Researcher: The target is the ribonuclease P protein component from Chromatiaceae: MFAEPKRTGKSGFVVLYRYNELEQPRLGLAISKKCARRAVDRNRLKRIVRESFRIHRERLPGVDIVVLCSHGATSHPNRRLFQALEQAWASIRNTACAAS

The starting nanobody, numbered sequentially along its chain, is: EVQLQESGGGLVQAGGSLRLSCAASGSISSFYSMGWYRQAPGKQREVVAVIINTGRANYVDSVKGRFTISRDNAKNTVYLQMNSLKPEDTAVYYCNVRLMSEGLRREWGKGTLVTVSS

Here is the predicted structure of the unmutated complex.
């Protein structure tokens, strides 16, 4: 039973999300070989996403999130990747507040 | 800035009922959510019930059918009606709100102790 998820993200991340009925955000990762051929690159991207989520989760609504990467994601420096995720989290918050 | 005051805790025998109240300073319309969490000795704080600004209420499975969350917008107050209490419901119960204008920042009450004796 799937509603179409909402979409945000930039700089090589695609962030799909759907509001849930819990007061807890949940994170999934789908970092494929198509966007990050080497395992070390996939692990780097996964670590960045998990760390950003850990830092910001207290300011997220109840939302199920899947983070994917797209072509070129591995070419960005860590600072840019963290900034992109922070903007994605902010977009999720703002959309939740606007629906009120 | 936002202050939360819980009341209604106490000692009750298993099968009994209690009603918790949480009065909030400020306007309830500025909150994304209001809810109740609990923490038993030696355990992590866990969600019990949450009511979001659309009016939808959600509960942890262990309290469904026994607990009811509600709010009174005129009094800036959220309630937790706890029926059919069990010894495993013993915990400090905390009120929590999340502020829309502050990026969903949480504010916590000081907690109220609920003890359910067998």
């Amino acid at each position: 039973m799937f509603a179409e998820p909402k979409r945000t993200g930039k700089s090589g991340f695609v962030v799909l999300y759907r509001y849930n009925e819990l007061e807890q955000p949940r994170l999934g990762l789908a970092i494929s070989k198509k966007c990050a051929r080497r395992a070390v690159d996939r692990n780097r991207l996964k670590r960045i996403v998990r760390e950003s989520f850990r830092i910001h989760r207290e300011r997220l609504p109840g939302v199920d999130i899947v983070v994917l990467c797209s072509h070129g994601a591995t070419s960005h420096p860590n600072r840019r990747l963290f900034q992109a995720l922070e903007q994605a989290w902010a977009s999720i918050r703002n959309t939740a507040c606007a629906a009120s | 800035e936002v202050q939360l005051q819980e009341s209604g805790g106490g000692l009750v025998q298993a099968g009994g009922s209690l009603r918790l109240s949480c009065a909030a300073s400020g306007s309830i319309s500025s909150f994304y959510s209001m809810g109740w969490y609990r923490q038993a000795p030696g355990k992590q704080r866990e969600v019990v019930a949450v009511i979001i600004n659309t009016g939808r209420a959600n509960y942890v499975d262990s309290v469904k059918g026994r607990f009811t969350i509600s709010r009174d917008n005129a009094k800036n107050t959220v309630y937790l009606q706890m029926n059919s209490l069990k010894p495993e419901d013993t915990a400090v119960y905390y009120c929590n709100v999340r502020l829309m204008s502050e990026g969903l920042r949480r504010e916590w009450g000081k907690g109220t102790l609920v003890t359910v004796s067998s």

Modeller: All structures and binding effects here are computed, not measured.

Researcher: Is R98Q, in the binder's CDR3, something I'd regret ordering?

Modeller: No, predicted binding improves. Arg98 forms a salt bridge with target Glu23 and hydrogen bonds to the backbone of Glu58 and Leu60; glutamine keeps only the Leu60 bond. Binder Asn53 also leaves target Ser100, but Val47, Ile52 and Gly103 gain contacts with target Leu22, Glu23 and Arg59 respectively. The shorter, neutral side chain may let the binder settle better. This becomes the template.

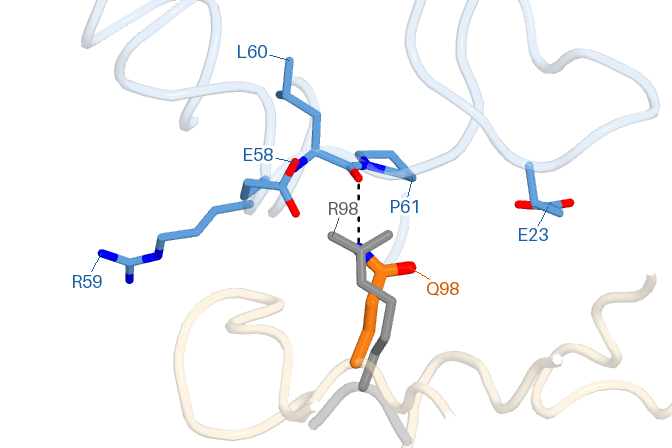
R98Q near target Glu23, Glu58 and Leu60, with the old side chain gray, the new one orange and target residues blue. The close-ups each come from a single predicted structure, whose polar contacts are dashed; the text goes by what most predictions agree on, which may be fewer bonds.

Researcher: Is the template improved by M100K, also in CDR3?

Modeller: It appears not; predicted binding hardly changes. Methionine rests against target Cys97 and Ser100, whereas lysine only grazes Cys97. That packing seems to matter little, and the template stays.

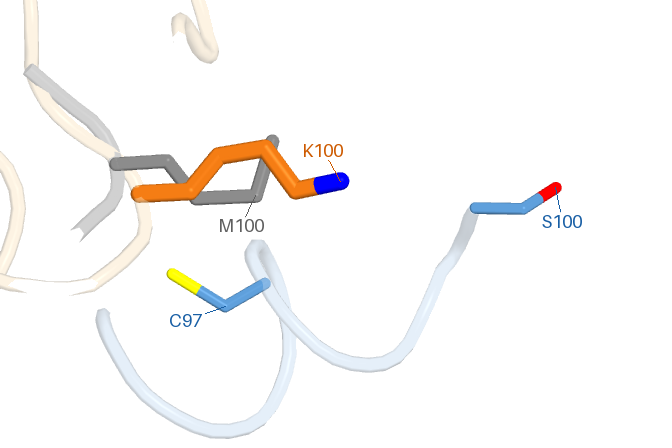
M100K beside target Cys97 and Ser100.

Researcher: Does binding survive G103R with L104M, both in CDR3?

Modeller: Yes, it is predicted to improve. Met104 keeps leucine's contacts with target Pro61, Arg93 and Cys97 and adds Ala96, perhaps because its flexible chain fits this largely nonpolar patch. Position 103 trades glycine's backbone hydrogen bond to target Arg59 for packing against Arg59 and Arg93, despite their like charges. Binder Arg105 also gains contact with Arg59. Neither replacement can be credited alone, and both enter the template.

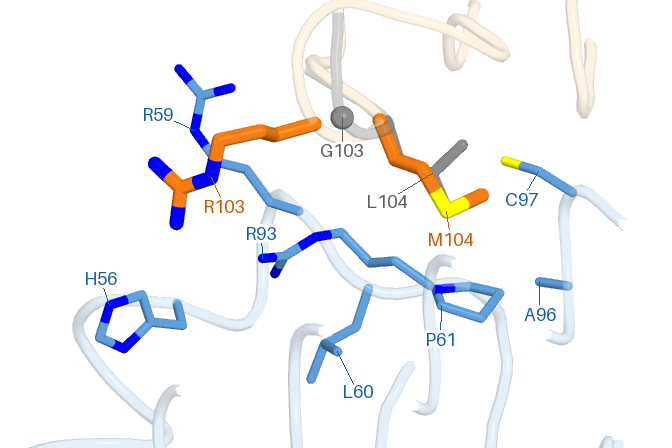
G103R and L104M near target Arg59, Pro61, Arg93, Ala96 and Cys97.

Researcher: What's the verdict on Y32R in CDR1, I52T in CDR2 and R105G in CDR3 together?

Modeller: Unfavourable, with far weaker predicted binding. In the template, Tyr32 lies against target Pro61 and Ala96, Ile52 against Glu23, and Arg105 against Arg59. The variant cannot be placed reliably on the target, so its contacts are unknown and the cause could lie at any of these positions.

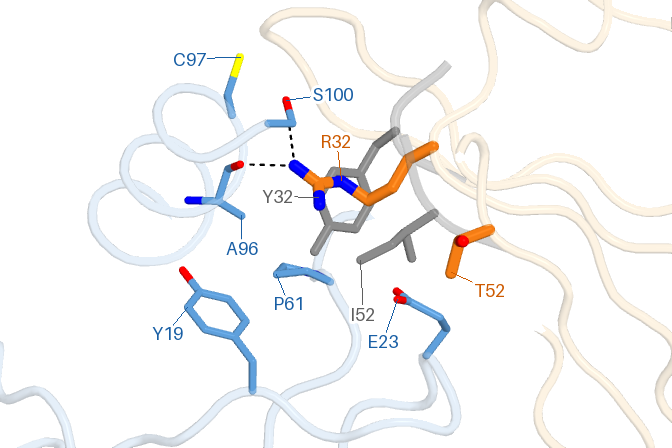
Y32R and I52T near target Glu23, Pro61 and Ala96.

Researcher: Is I52K by itself a help, a hindrance, or neither?

Modeller: A predicted help. Isoleucine can only lean on target Glu23, while lysine keeps that packing and adds a salt bridge, which plausibly explains the gain. Binder Ser33 now meets Glu23 too, Val50 reaches target Leu22, and Arg56 pairs with target Glu21. The template takes Lys52.

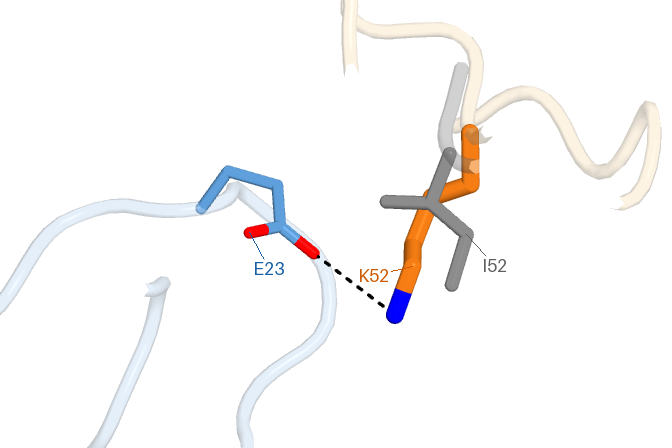
I52K beside target Glu23.

Researcher: Would I regret ordering Y32W with the CDR2 replacements V50I and R56K?

Modeller: Probably; computed binding gets worse. Trp32 keeps tyrosine's contacts with target Pro61 and Ala96, and also touches and hydrogen bonds to Glu23. However, Ile50 retains only Glu23 of valine's partners, losing Leu22, and Lys56 drops arginine's salt bridge to Glu21. Binder Met104 also loses target Ala96. Larger side chains at 32 and 50 may disturb the fit, but their effects can't be separated.

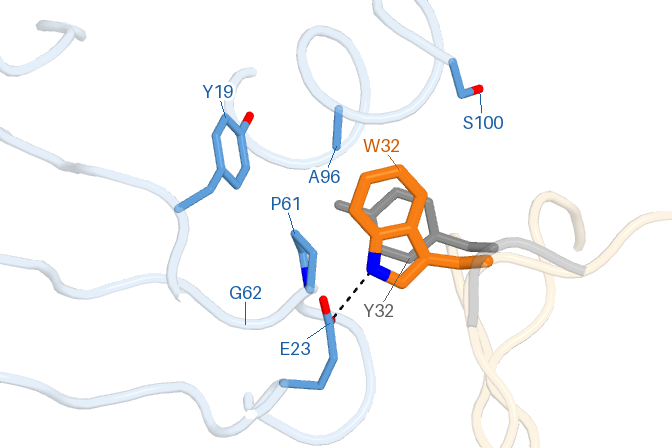
Y32W near target Glu23, Pro61 and Ala96.

Researcher: Is the binder improved by Y32K?

Modeller: It appears not; predicted binding falls sharply, and no dependable bound arrangement emerges. Tyrosine offers target Pro61 and Ala96 a broad, flat ring, a surface that a slender, charged lysine probably cannot supply.

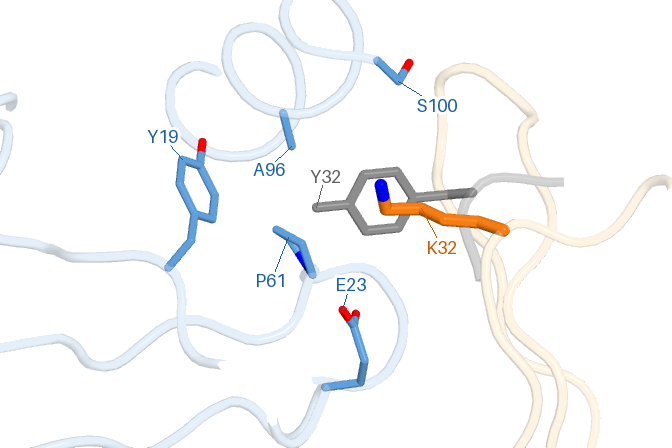
Y32K near target Pro61 and Ala96.

Researcher: Does binding survive Y32V intact?

Modeller: No, it weakens greatly in the prediction. Valine loses target Pro61 and Ala96 and merely brushes Glu23. Binder Val50 also leaves target Leu22, and Asn58 loses its hydrogen bond to target Glu21. Being nonpolar is apparently not enough at position 32; the ring's size and shape seem to count.

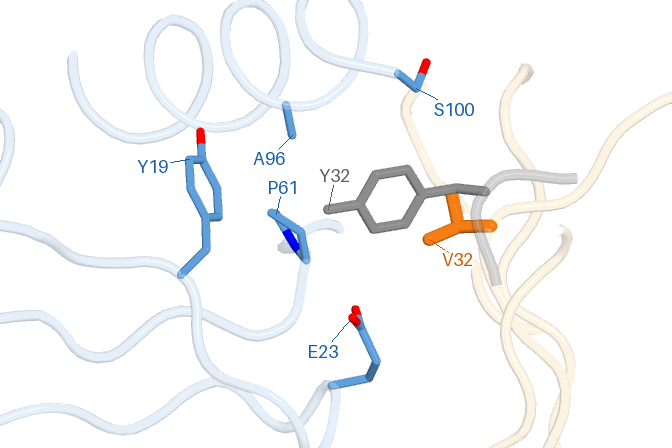
Y32V near target Glu23, Pro61 and Ala96.

Researcher: What's the verdict on M104F?

Modeller: Unfavourable, with weaker predicted binding. Phenylalanine keeps methionine's contacts with target Pro61, Arg93, Ala96 and Cys97 and adds Arg59, while binder Tyr32 gains target Glu23. These contacts don't explain the decline, though a rigid ring may fit less comfortably than a flexible chain. Met104 stays.

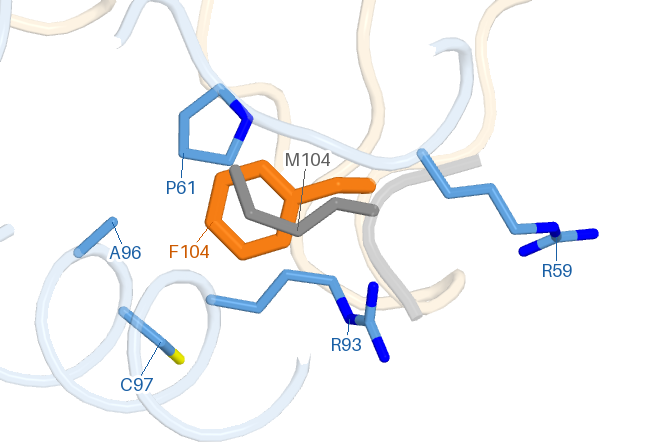
M104F among target Arg59, Pro61, Arg93, Ala96 and Cys97.

Researcher: Could you give me your verdict on N58R in CDR2 combined with R105E and R106H in CDR3?

Modeller: A large hindrance, as modelled, leaving no trustworthy complex to inspect. In the template, Asn58 hydrogen bonds to target Glu21, and Arg105 lies against the like-charged Arg59. Arg106 rests on target Glu58 and bonds to the backbone of Glu23, Glu58 and Leu60. Glutamate at 105 might seem a natural partner for Arg59, but any benefit is hidden. Histidine probably can't reproduce the Arg106 network, though this variant doesn't isolate that.

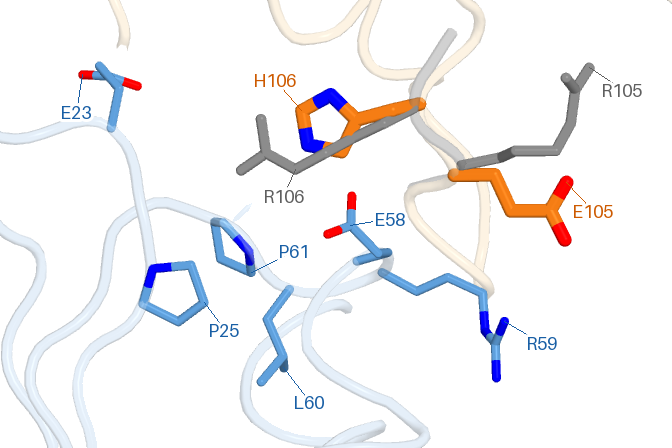
R105E and R106H near target Glu23, Glu58, Arg59 and Leu60.

Researcher: Is V50I with N53D, both in CDR2, something I'd regret ordering?

Modeller: Probably; predicted binding is much worse, and the binder's placement becomes uncertain. Val50 sits against target Leu22 and Glu23, while Asn53 hardly reaches target Ser100. Both variants containing Ile50 fare badly, which hints at crowding, but the new negative charge at 53 could also be responsible.

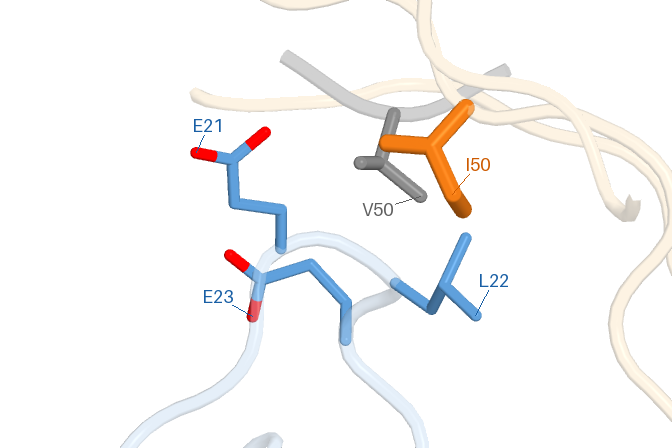
V50I near target Glu21, Leu22 and Glu23.

Researcher: Is the template improved by N58T?

Modeller: It appears not; computed binding stays about level. Like asparagine, threonine touches target Glu21 and hydrogen bonds to it, here through the target's backbone. Binder Val50 loses target Leu22, Met104 loses Ala96, and Arg106 loses its bond to Glu23, so those particular contacts seem dispensable. The template keeps Asn58.

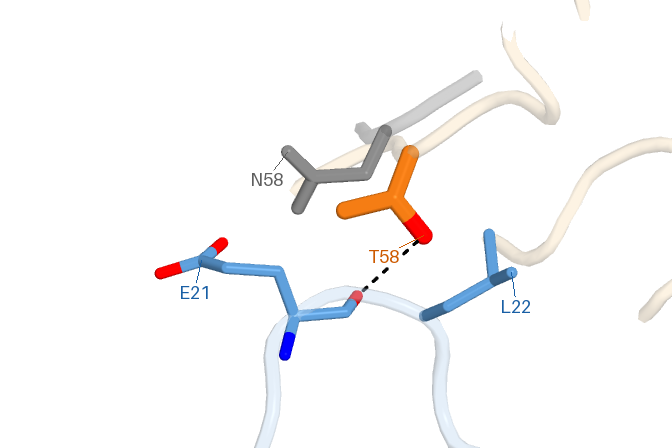
N58T beside target Glu21 and Leu22.

Researcher: Does binding survive M34S in CDR1, T54S in CDR2 and M100R in CDR3?

Modeller: Yes, and the prediction improves. Positions 34 and 54 make no lasting target contact before or after. Arg100 exchanges methionine's packing on target Cys97 and Ser100 for a hydrogen bond to Ser100. Binder framework residue Tyr37 gains a hydrogen bond to target Gln24, and Arg106 a salt bridge with target Glu58. Since lysine at 100 brings no gain, positive charge alone is an unlikely explanation. Arginine's reach may help, or the serines may act indirectly. All three enter the template.

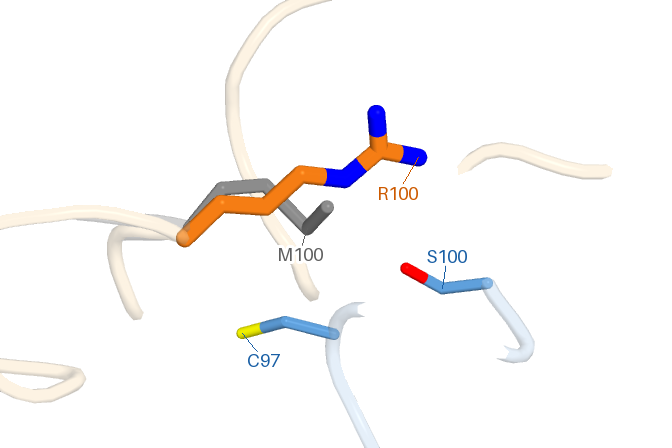
M100R beside target Cys97 and Ser100.

Researcher: What's the verdict on R106L?

Modeller: Strongly unfavourable for predicted binding, with no credible docked structure. Arginine supplies the salt bridge and packing with target Glu58, plus hydrogen bonds to the backbone of Glu23, Glu58 and Leu60. Leucine's side chain can form neither salt bridges nor hydrogen bonds, which suggests that Arg106 is an anchor tying these target loops to the binder.

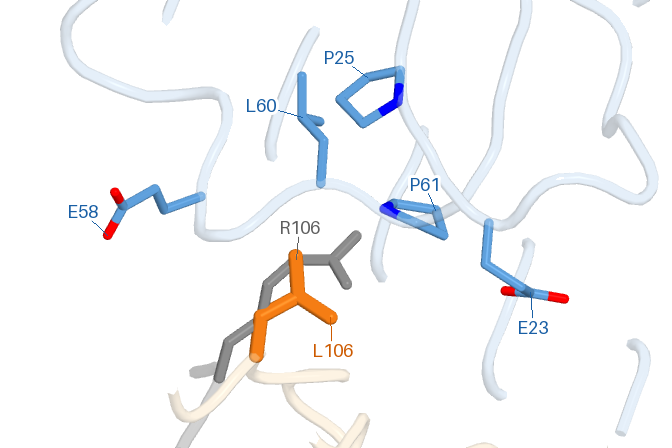
R106L near target Glu23, Glu58 and Leu60.

Researcher: On the current template, is Y32K a help, a hindrance, or neither?

Modeller: Again a severe predicted hindrance, and the complex can't be modelled with confidence. Tyr32 now covers target Ser100 as well as Pro61 and Ala96. The gains elsewhere apparently don't make up for losing its ring.

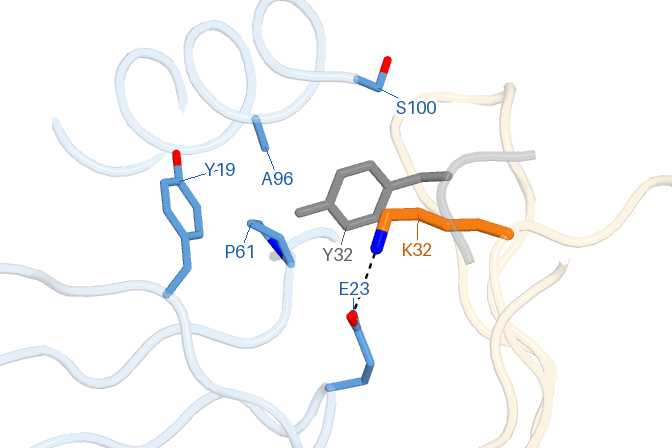
Y32K near target Pro61, Ala96 and Ser100.

Researcher: Would I regret ordering R56T?

Modeller: Not really; expected binding is about the same. Threonine gives up arginine's salt bridge with target Glu21 and finds no stable contact in its place. That bridge seems to contribute little, so its loss probably doesn't explain the decline in the variant containing R56K either. The template keeps Arg56.

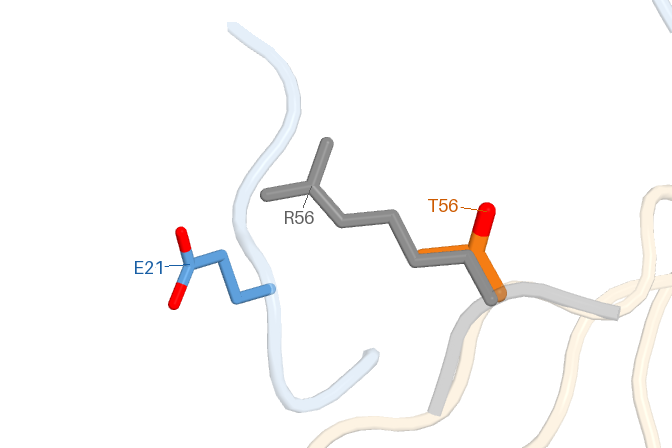
R56T beside target Glu21.

Researcher: Which design is best overall?

Modeller: The template carrying M34S, I52K, T54S, R98Q, M100R, G103R and L104M. It has a confidently modelled interface and is predicted to bind far better than the starting nanobody.

Its sequence is: EVQLQESGGGLVQAGGSLRLSCAASGSISSFYSSGWYRQAPGKQREVVAVIKNSGRANYVDSVKGRFTISRDNAKNTVYLQMNSLKPEDTAVYYCNVQLRSERMRREWGKGTLVTVSS

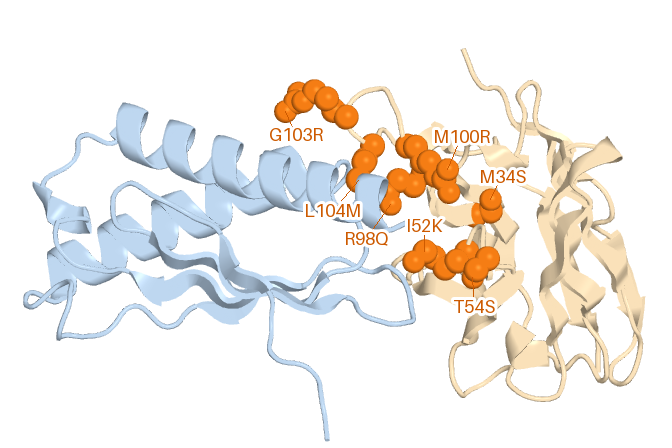
The whole final complex, with the target pale blue, the binder pale orange and side chains that differ from the start as orange spheres.

Researcher: What does this target want from a binder?

Modeller: The predictions favour tyrosine at binder position 32, covering target Pro61 and Ala96, and arginine at 106, holding target Glu58 and the nearby backbone. They prefer lysine to isoleucine at 52, opposite target Glu23, and glutamine to arginine at 98, against the backbone of target Leu60. At 104, flexible methionine suits the patch around target Pro61, Arg93, Ala96 and Cys97 better than phenylalanine. Arg100 and Arg103 are supported only as parts of combinations, and Val50 is the cautious choice beside target Leu22.

Positions 56 and 58, facing target Glu21, each tolerate threonine. The predictions argue most clearly against lysine or valine at 32 and leucine at 106, and against assuming that an extra contact or salt bridge always makes a better design.